The target is an XRE family transcriptional regulator from Alphaproteobacteria.

Target sequence: MDIFARRLRERAEQLGISNAEAGRRAGLDERRYAHYANGRREPDLATLVRIAEALATSPNYLLGVTSEGEKRTSRSDLVDRLQQAAKAMPDEELRRFCIQAEAIARDIEK

Starting binder sequence: SARRRAYRIALASHRSTIDKFERALAAGEPVPPVPVYEVDLDGSRAPEPEGSVRLDPAAARIMIRILRGNVAGYRRELAR

Predicted complex (target, then binder):
Amino acid sequence: MDIFARRLRERAEQLGISNAEAGRRAGLDERRYAHYANGRREPDLATLVRIAEALATSPNYLLGVTSEGEKRTSRSDLVDRLQQAAKAMPDEELRRFCIQAEAIARDIEK
Amino acid sequence: SARRRAYRIALASHRSTIDKFERALAAGEPVPPVPVYEVDLDGSRAPEPEGSVRLDPAAARIMIRILRGNVAGYRRELAR
Repeated sequence: MDIFARRLRERAEQLGISNAEAGRRAGLDERRYAHYANGRREPDLATLVRIAEALATSPNYLLGVTSEGEKRTSRSDLVDRLQQAAKAMPDEELRRFCIQAEAIARDIEK
Repeated sequence: SARRRAYRIALASHRSTIDKFERALAAGEPVPPVPVYEVDLDGSRAPEPEGSVRLDPAAARIMIRILRGNVAGYRRELAR
């Protein structure tokens, strides 16, 4: 399925790792993981959860679900990307990110 | 055989999950968290709950389609 494969590749890019490293984190052999990343194979529930945990994301994200079942839009995609980035951050980095984002939002309101 | 037993367990688990998702979606209710079990198809690991996963309704619909495809595959393997 194309969306699962796309989200796997996008998530690896967000994490700054190769698809080979993503597969290793999930404990899958190279050929099996490549099938998921190329859209040649669909996961079962256990595999979906294993990959989601290894990539610090959610099963919902990997299945292409946007927040609240919202229609996919340019804004919705950006919000989803922000959420995934936040999940990859340690708490201290996330705190700094939030401060910057809030400062930007206050400036725009001016 | 152990292999055939593993396929039967996987089939039953898939069908149970599909039923839970379909009931919740049909009732307009929130999709319940479902336990995640690891079942090796060679039968080497006993089913043990590893935790649970909660899927949004849209994700549950996608997962139902995937699980049904897997069920068809498991049935083909059991028919050999």

All structures and binding effects described here are predictions rather than measurements.

## Trial 1: A59K

The verdict on A59K is sharply reduced predicted binding. In the binder's second helix, A59 rests against target N60 and L63, whereas the lysine variant has no reliable placement. A long, charged side chain probably does not fit here. The starting sequence remains the working design.

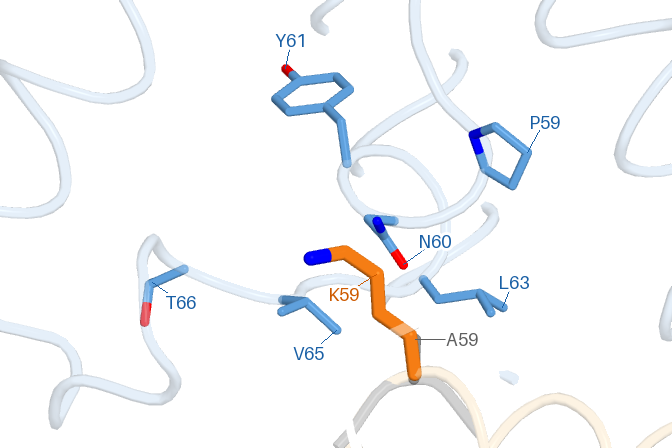
A59K overlaid on the earlier pose near target N60, L63 and V65, with the old side chain gray, the new one orange and target residues blue. In every panel, a dashed line is a polar contact in that particular model; the description keeps to bonds found in a majority of the models.

## Trial 2: D56E

D56E, compared with the working design, is predicted to enhance affinity and is carried forward. This loop residue keeps its backbone hydrogen bond and packing with target N60 but leaves target V65. Binder V34 and L55 gain contacts with target L45 and L63, respectively, and binder N70 hydrogen-bonds to the backbone of target P43. These gains may outweigh the losses, which include the salt bridge from binder E38 to target R50.

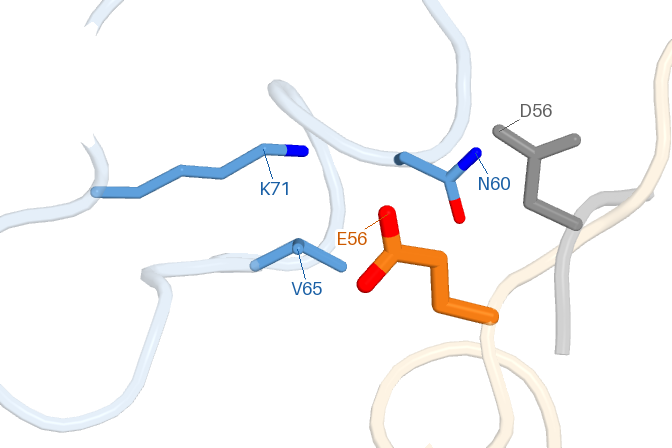
D56E with target N60, V65 and K71.

## Trial 3: I66V

With I66V, the binder is expected to bind about as before, so I66 stays. On the second helix, valine retains contact with target E42 but gives up target M1 and P43. New packing elsewhere, including binder F21 against target L45, may compensate for the shorter side chain.

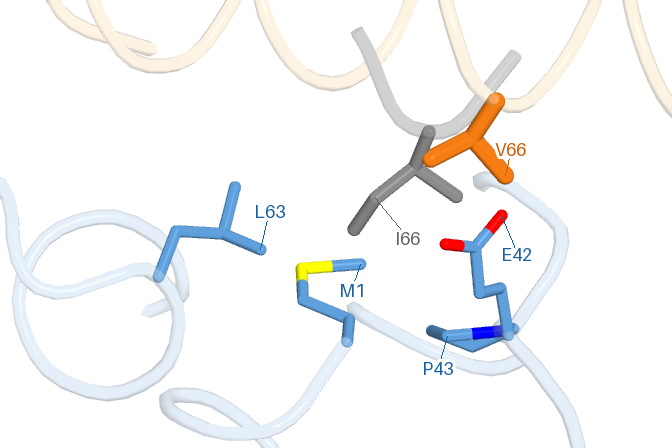
I66V with target M1, E42, P43 and L63.

## Trial 4: V36S

For V36S, the prediction is reduced binding, and the edit is dropped. In the working design, V36 on the first strand lies against target E53. Serine makes no lasting contact, and the binder shifts position. Valine's branched, nonpolar side chain may help seat the strand.

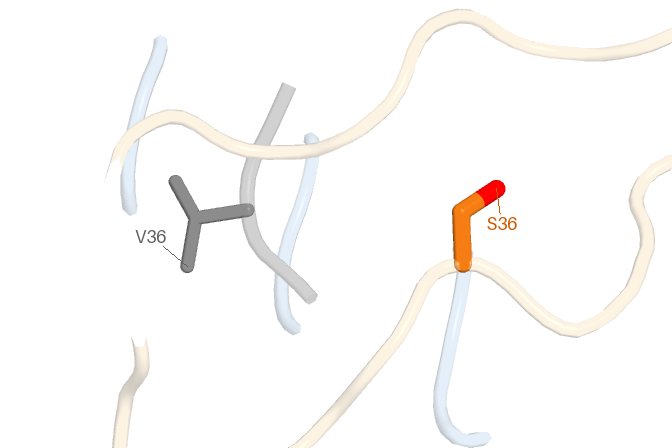
V36S, with the old binder overlaid on the new pose.

## Trial 5: R65F

R65F is predicted to reduce affinity greatly relative to the working design and is set aside. R65 on the second helix only grazes target M1, yet phenylalanine leaves the complex without a dependable model. That marginal contact does not explain so large a loss.

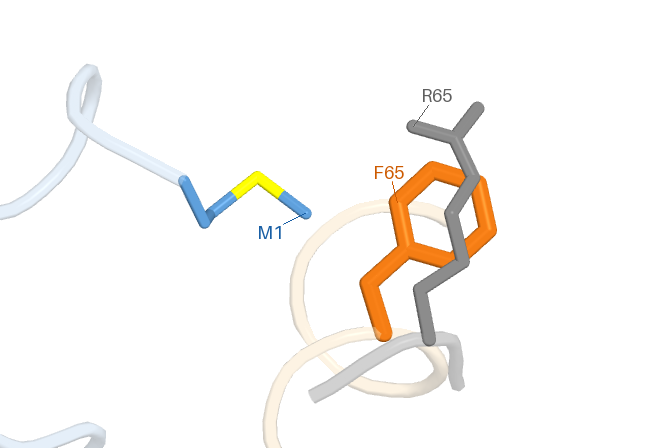
R65F overlaid on the earlier pose beside target M1.

## Trial 6: G43A

With G43A, the binder is expected to bind less readily, so glycine stays. This loop residue brushes target A26, G27 and R50, while alanine holds no consistent contact. Binder I66 also loses target M1, and binder N70 loses its hydrogen bond to target P43. The loop may need a backbone shape that glycine adopts more easily.

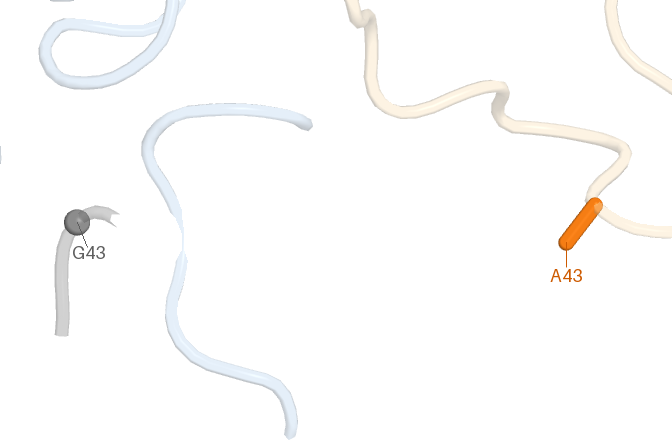
G43A, with the old binder superimposed on the new pose.

## Trial 7: A59V

The verdict on A59V is much weaker predicted binding, and alanine is retained. Its packing against target N60 and L63 gives way to an uncertain binding arrangement. Since nonpolar valine and charged lysine both fare badly, size is the likely constraint at this helix position.

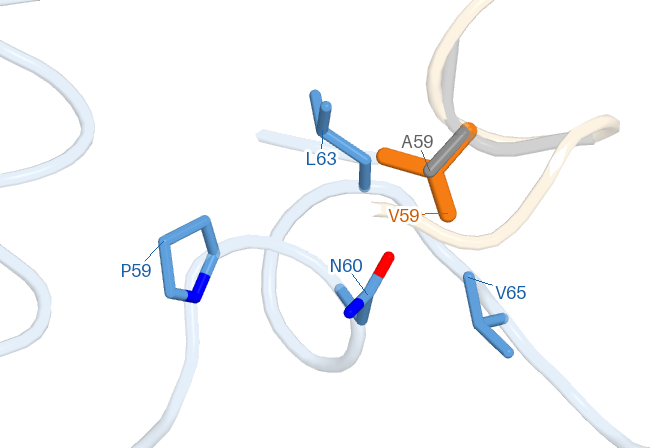
A59V overlaid on the earlier pose near target P59, N60, L63 and V65.

## Trial 8: N70Q

N70Q is predicted to enhance affinity greatly and joins the working design. On the second helix, asparagine hydrogen-bonds to the backbone of target P43. Glutamine bonds instead to the backbone of target E42 and also lies against target D44. Its extra methylene plausibly positions the amide better while adding packing. Elsewhere, binder A58 and A59 gain contact with target V65, while binder L55 and A59 lose target L63.

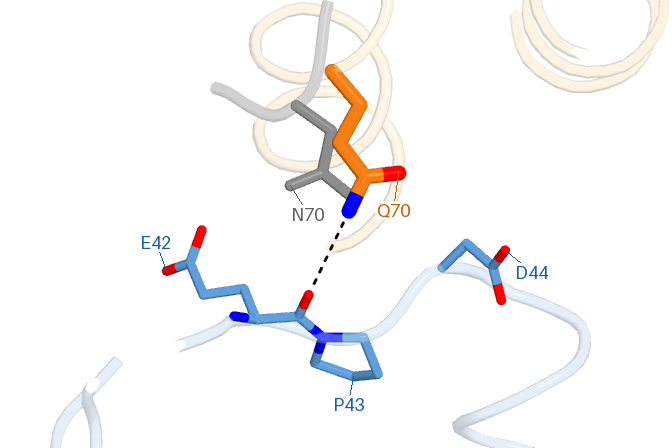
N70Q with target E42, P43 and D44.

## Trial 9: I66R

Carrying I66R, the binder is expected to bind far less readily, and the edit is dropped. Isoleucine sits against target E42, whereas the arginine variant cannot be placed with confidence. Despite the nearby acid, this helix position seems poorly suited to a long, charged side chain.

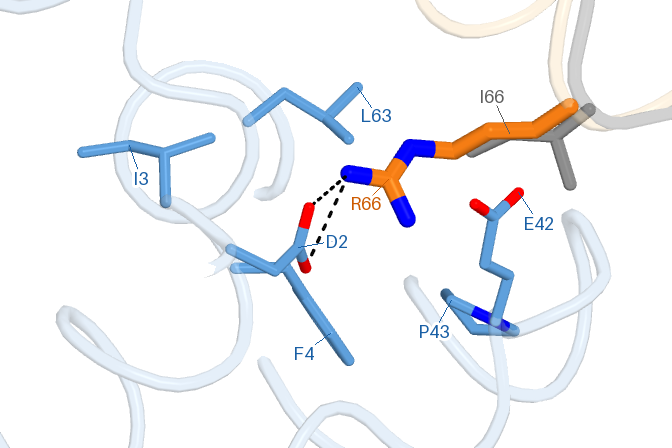
I66R with target D2, I3, F4, E42, P43 and L63.

## Trial 10: I66V

The verdict on I66V, now alongside binder Q70, is essentially unchanged predicted binding. Both side chains touch target E42, although binder A59 loses contact with target N60. A smaller branched hydrophobe again appears sufficient but offers no clear advantage, so I66 stays.

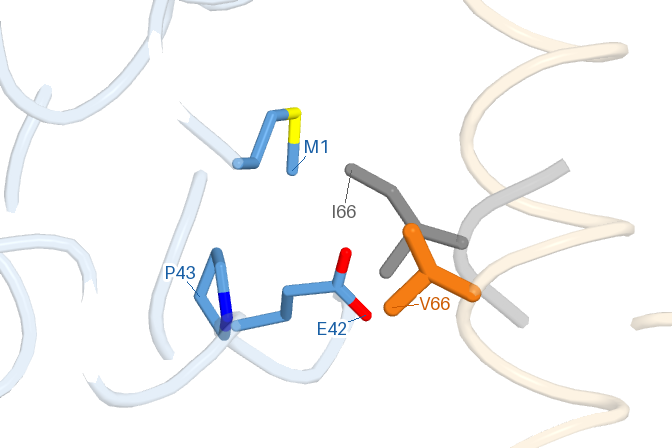
I66V with target M1, E42 and P43.

## Trial 11: I66K

I66K, compared with the working design, is predicted to reduce affinity and is not kept. Lysine preserves the packing against target E42, reaches target L63 and forms salt bridges with target D2 and E42. Meanwhile, the hydrogen bond from binder Q70 moves from the backbone of target E42 to that of P43. That rearrangement, or the cost of partly burying a charge, may outweigh the new salt bridges.

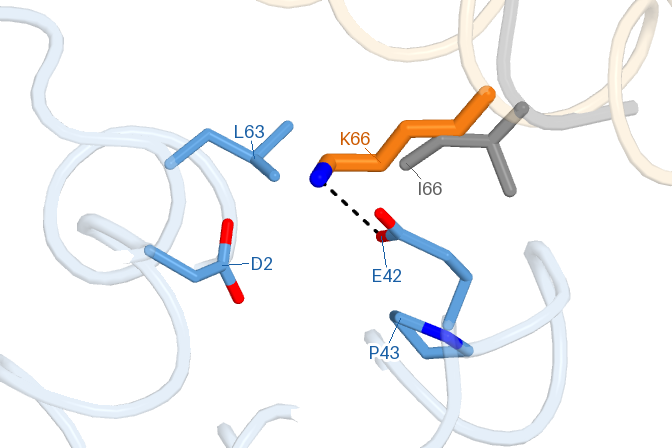
I66K with target D2, E42, P43 and L63.

## Trial 12: Q70L

With Q70L, the binder is expected to bind much less readily, so glutamine stays. Q70 hydrogen-bonds to the backbone of target E42 and touches target D44, but no trustworthy complex emerges with leucine. Its side chain cannot form a hydrogen bond, which probably contributes to the loss.

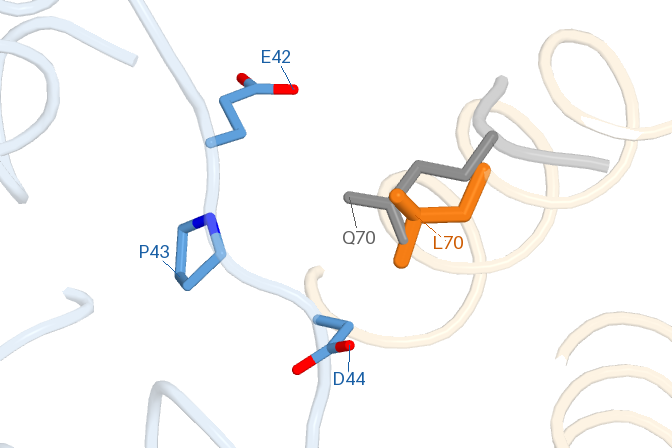
Q70L overlaid on the earlier pose near target E42, P43 and D44.

## Trial 13: E50R

For E50R, the prediction is improved binding, and the edit is carried forward. Glutamate on the binder's second strand has no persistent target contact. Arginine forms a salt bridge with target E53, an attraction that appears to outweigh the like charge of nearby target R50. Packing also redistributes: binder V36 gains target L45 and A46, and binder E38 gains target A46, while binder F21 and V34 lose target L45.

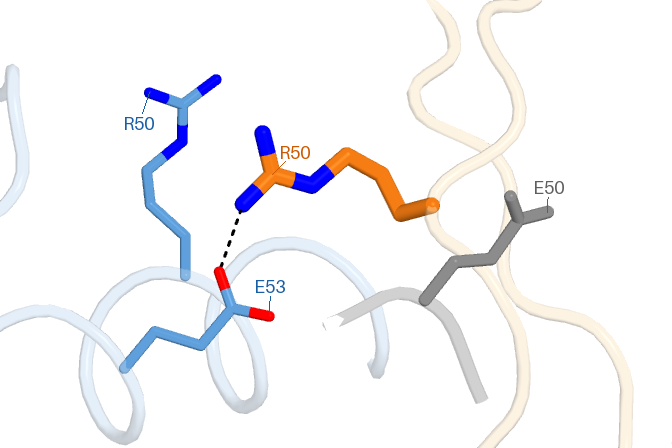
Binder E50R with target R50 and E53, the old binder overlaid on the new pose.

## Trial 14: Q70D

Q70D is predicted to reduce affinity sharply relative to the working design and is dropped. Aspartate loses the hydrogen bond to the backbone of target E42 and only skims target D44, and the binder shifts. It is shorter than glutamine and lacks the amide donor, and its charge is probably unwelcome beside these two acidic residues.

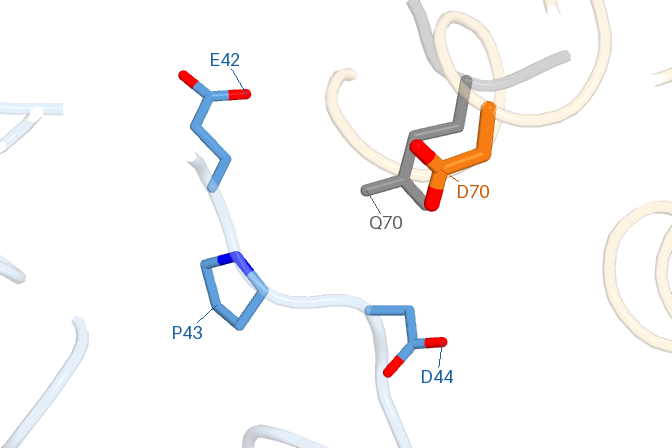
Q70D with target E42, P43 and D44.

## Trial 15: E56L

With E56L, the binder is expected to bind much as before, and E56 stays. Both loop residues make the backbone hydrogen bond to target N60 and lie against target N60 and V65, suggesting that a negative charge is unnecessary here. Elsewhere, packing against target L45 passes from binder V36 back to F21 and V34.

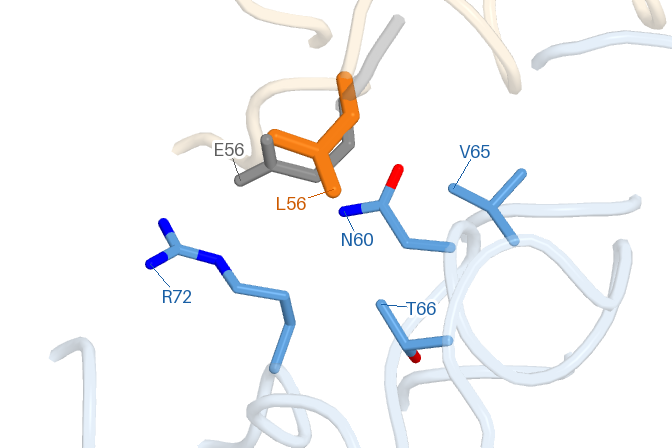
E56L with target N60, V65, T66 and R72.

## Trial 16: R54T

The verdict on R54T is roughly unchanged predicted binding, so R54 is retained. Either loop residue hydrogen-bonds to target N60 through its backbone, which probably explains why the side chain can be swapped.

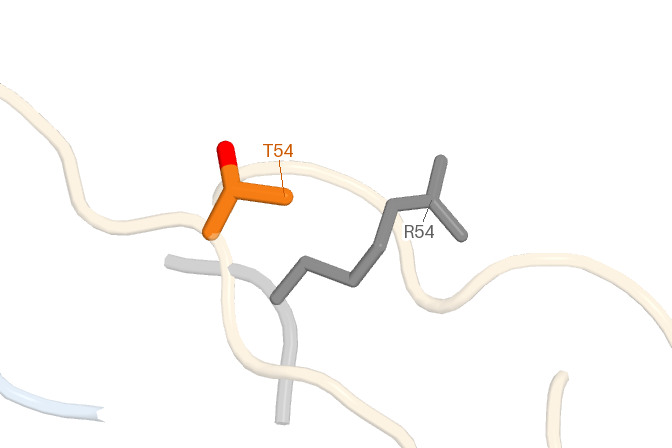
R54T in the binder's loop.

## The resulting design and what the target wants

The best design overall is E50R+D56E+N70Q, with a confidently modelled interface and much stronger predicted binding than the start.

Final binder sequence: SARRRAYRIALASHRSTIDKFERALAAGEPVPPVPVYEVDLDGSRAPEPRGSVRLEPAAARIMIRILRGQVAGYRRELAR

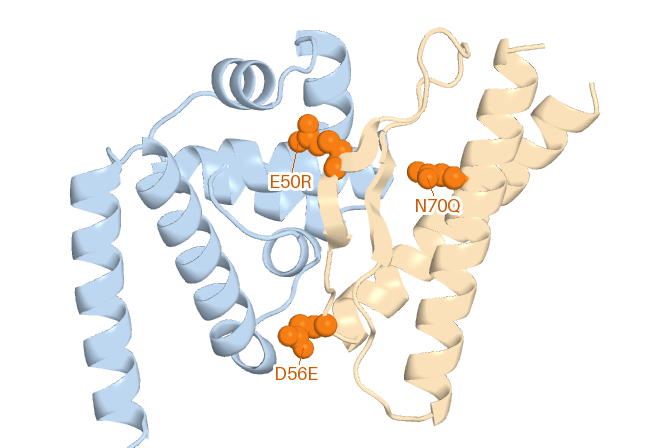
The whole final complex, with the target pale blue, the binder pale orange and the side chains of E50R+D56E+N70Q as orange spheres.

The predictions favor a largely nonpolar binding face. Binder V36 and V53 on the strands together cover target L45, A46, V49 and P59, and serine is a poor substitute at 36. On the second helix, binder A59 and I62 meet target L63, and binder M63 meets target D44 and L45. Position 59 appears to need a small residue such as alanine, and position 66 prefers isoleucine or valine to lysine or arginine.

Among the binder's polar contacts, the predictions favor glutamine at 70 to reach the backbone of target E42, with asparagine, leucine and aspartate all far behind. They also favor arginine at 50, paired with target E53, while binder E38 pairs with target R50. Binder positions 54 and 56 hold target N60 through their backbones and allow some freedom: arginine or threonine at 54, and glutamate or leucine in preference to aspartate at 56. Binder G43 and R65 are best retained despite their faint contacts, since the replacement tried at each lowers predicted affinity.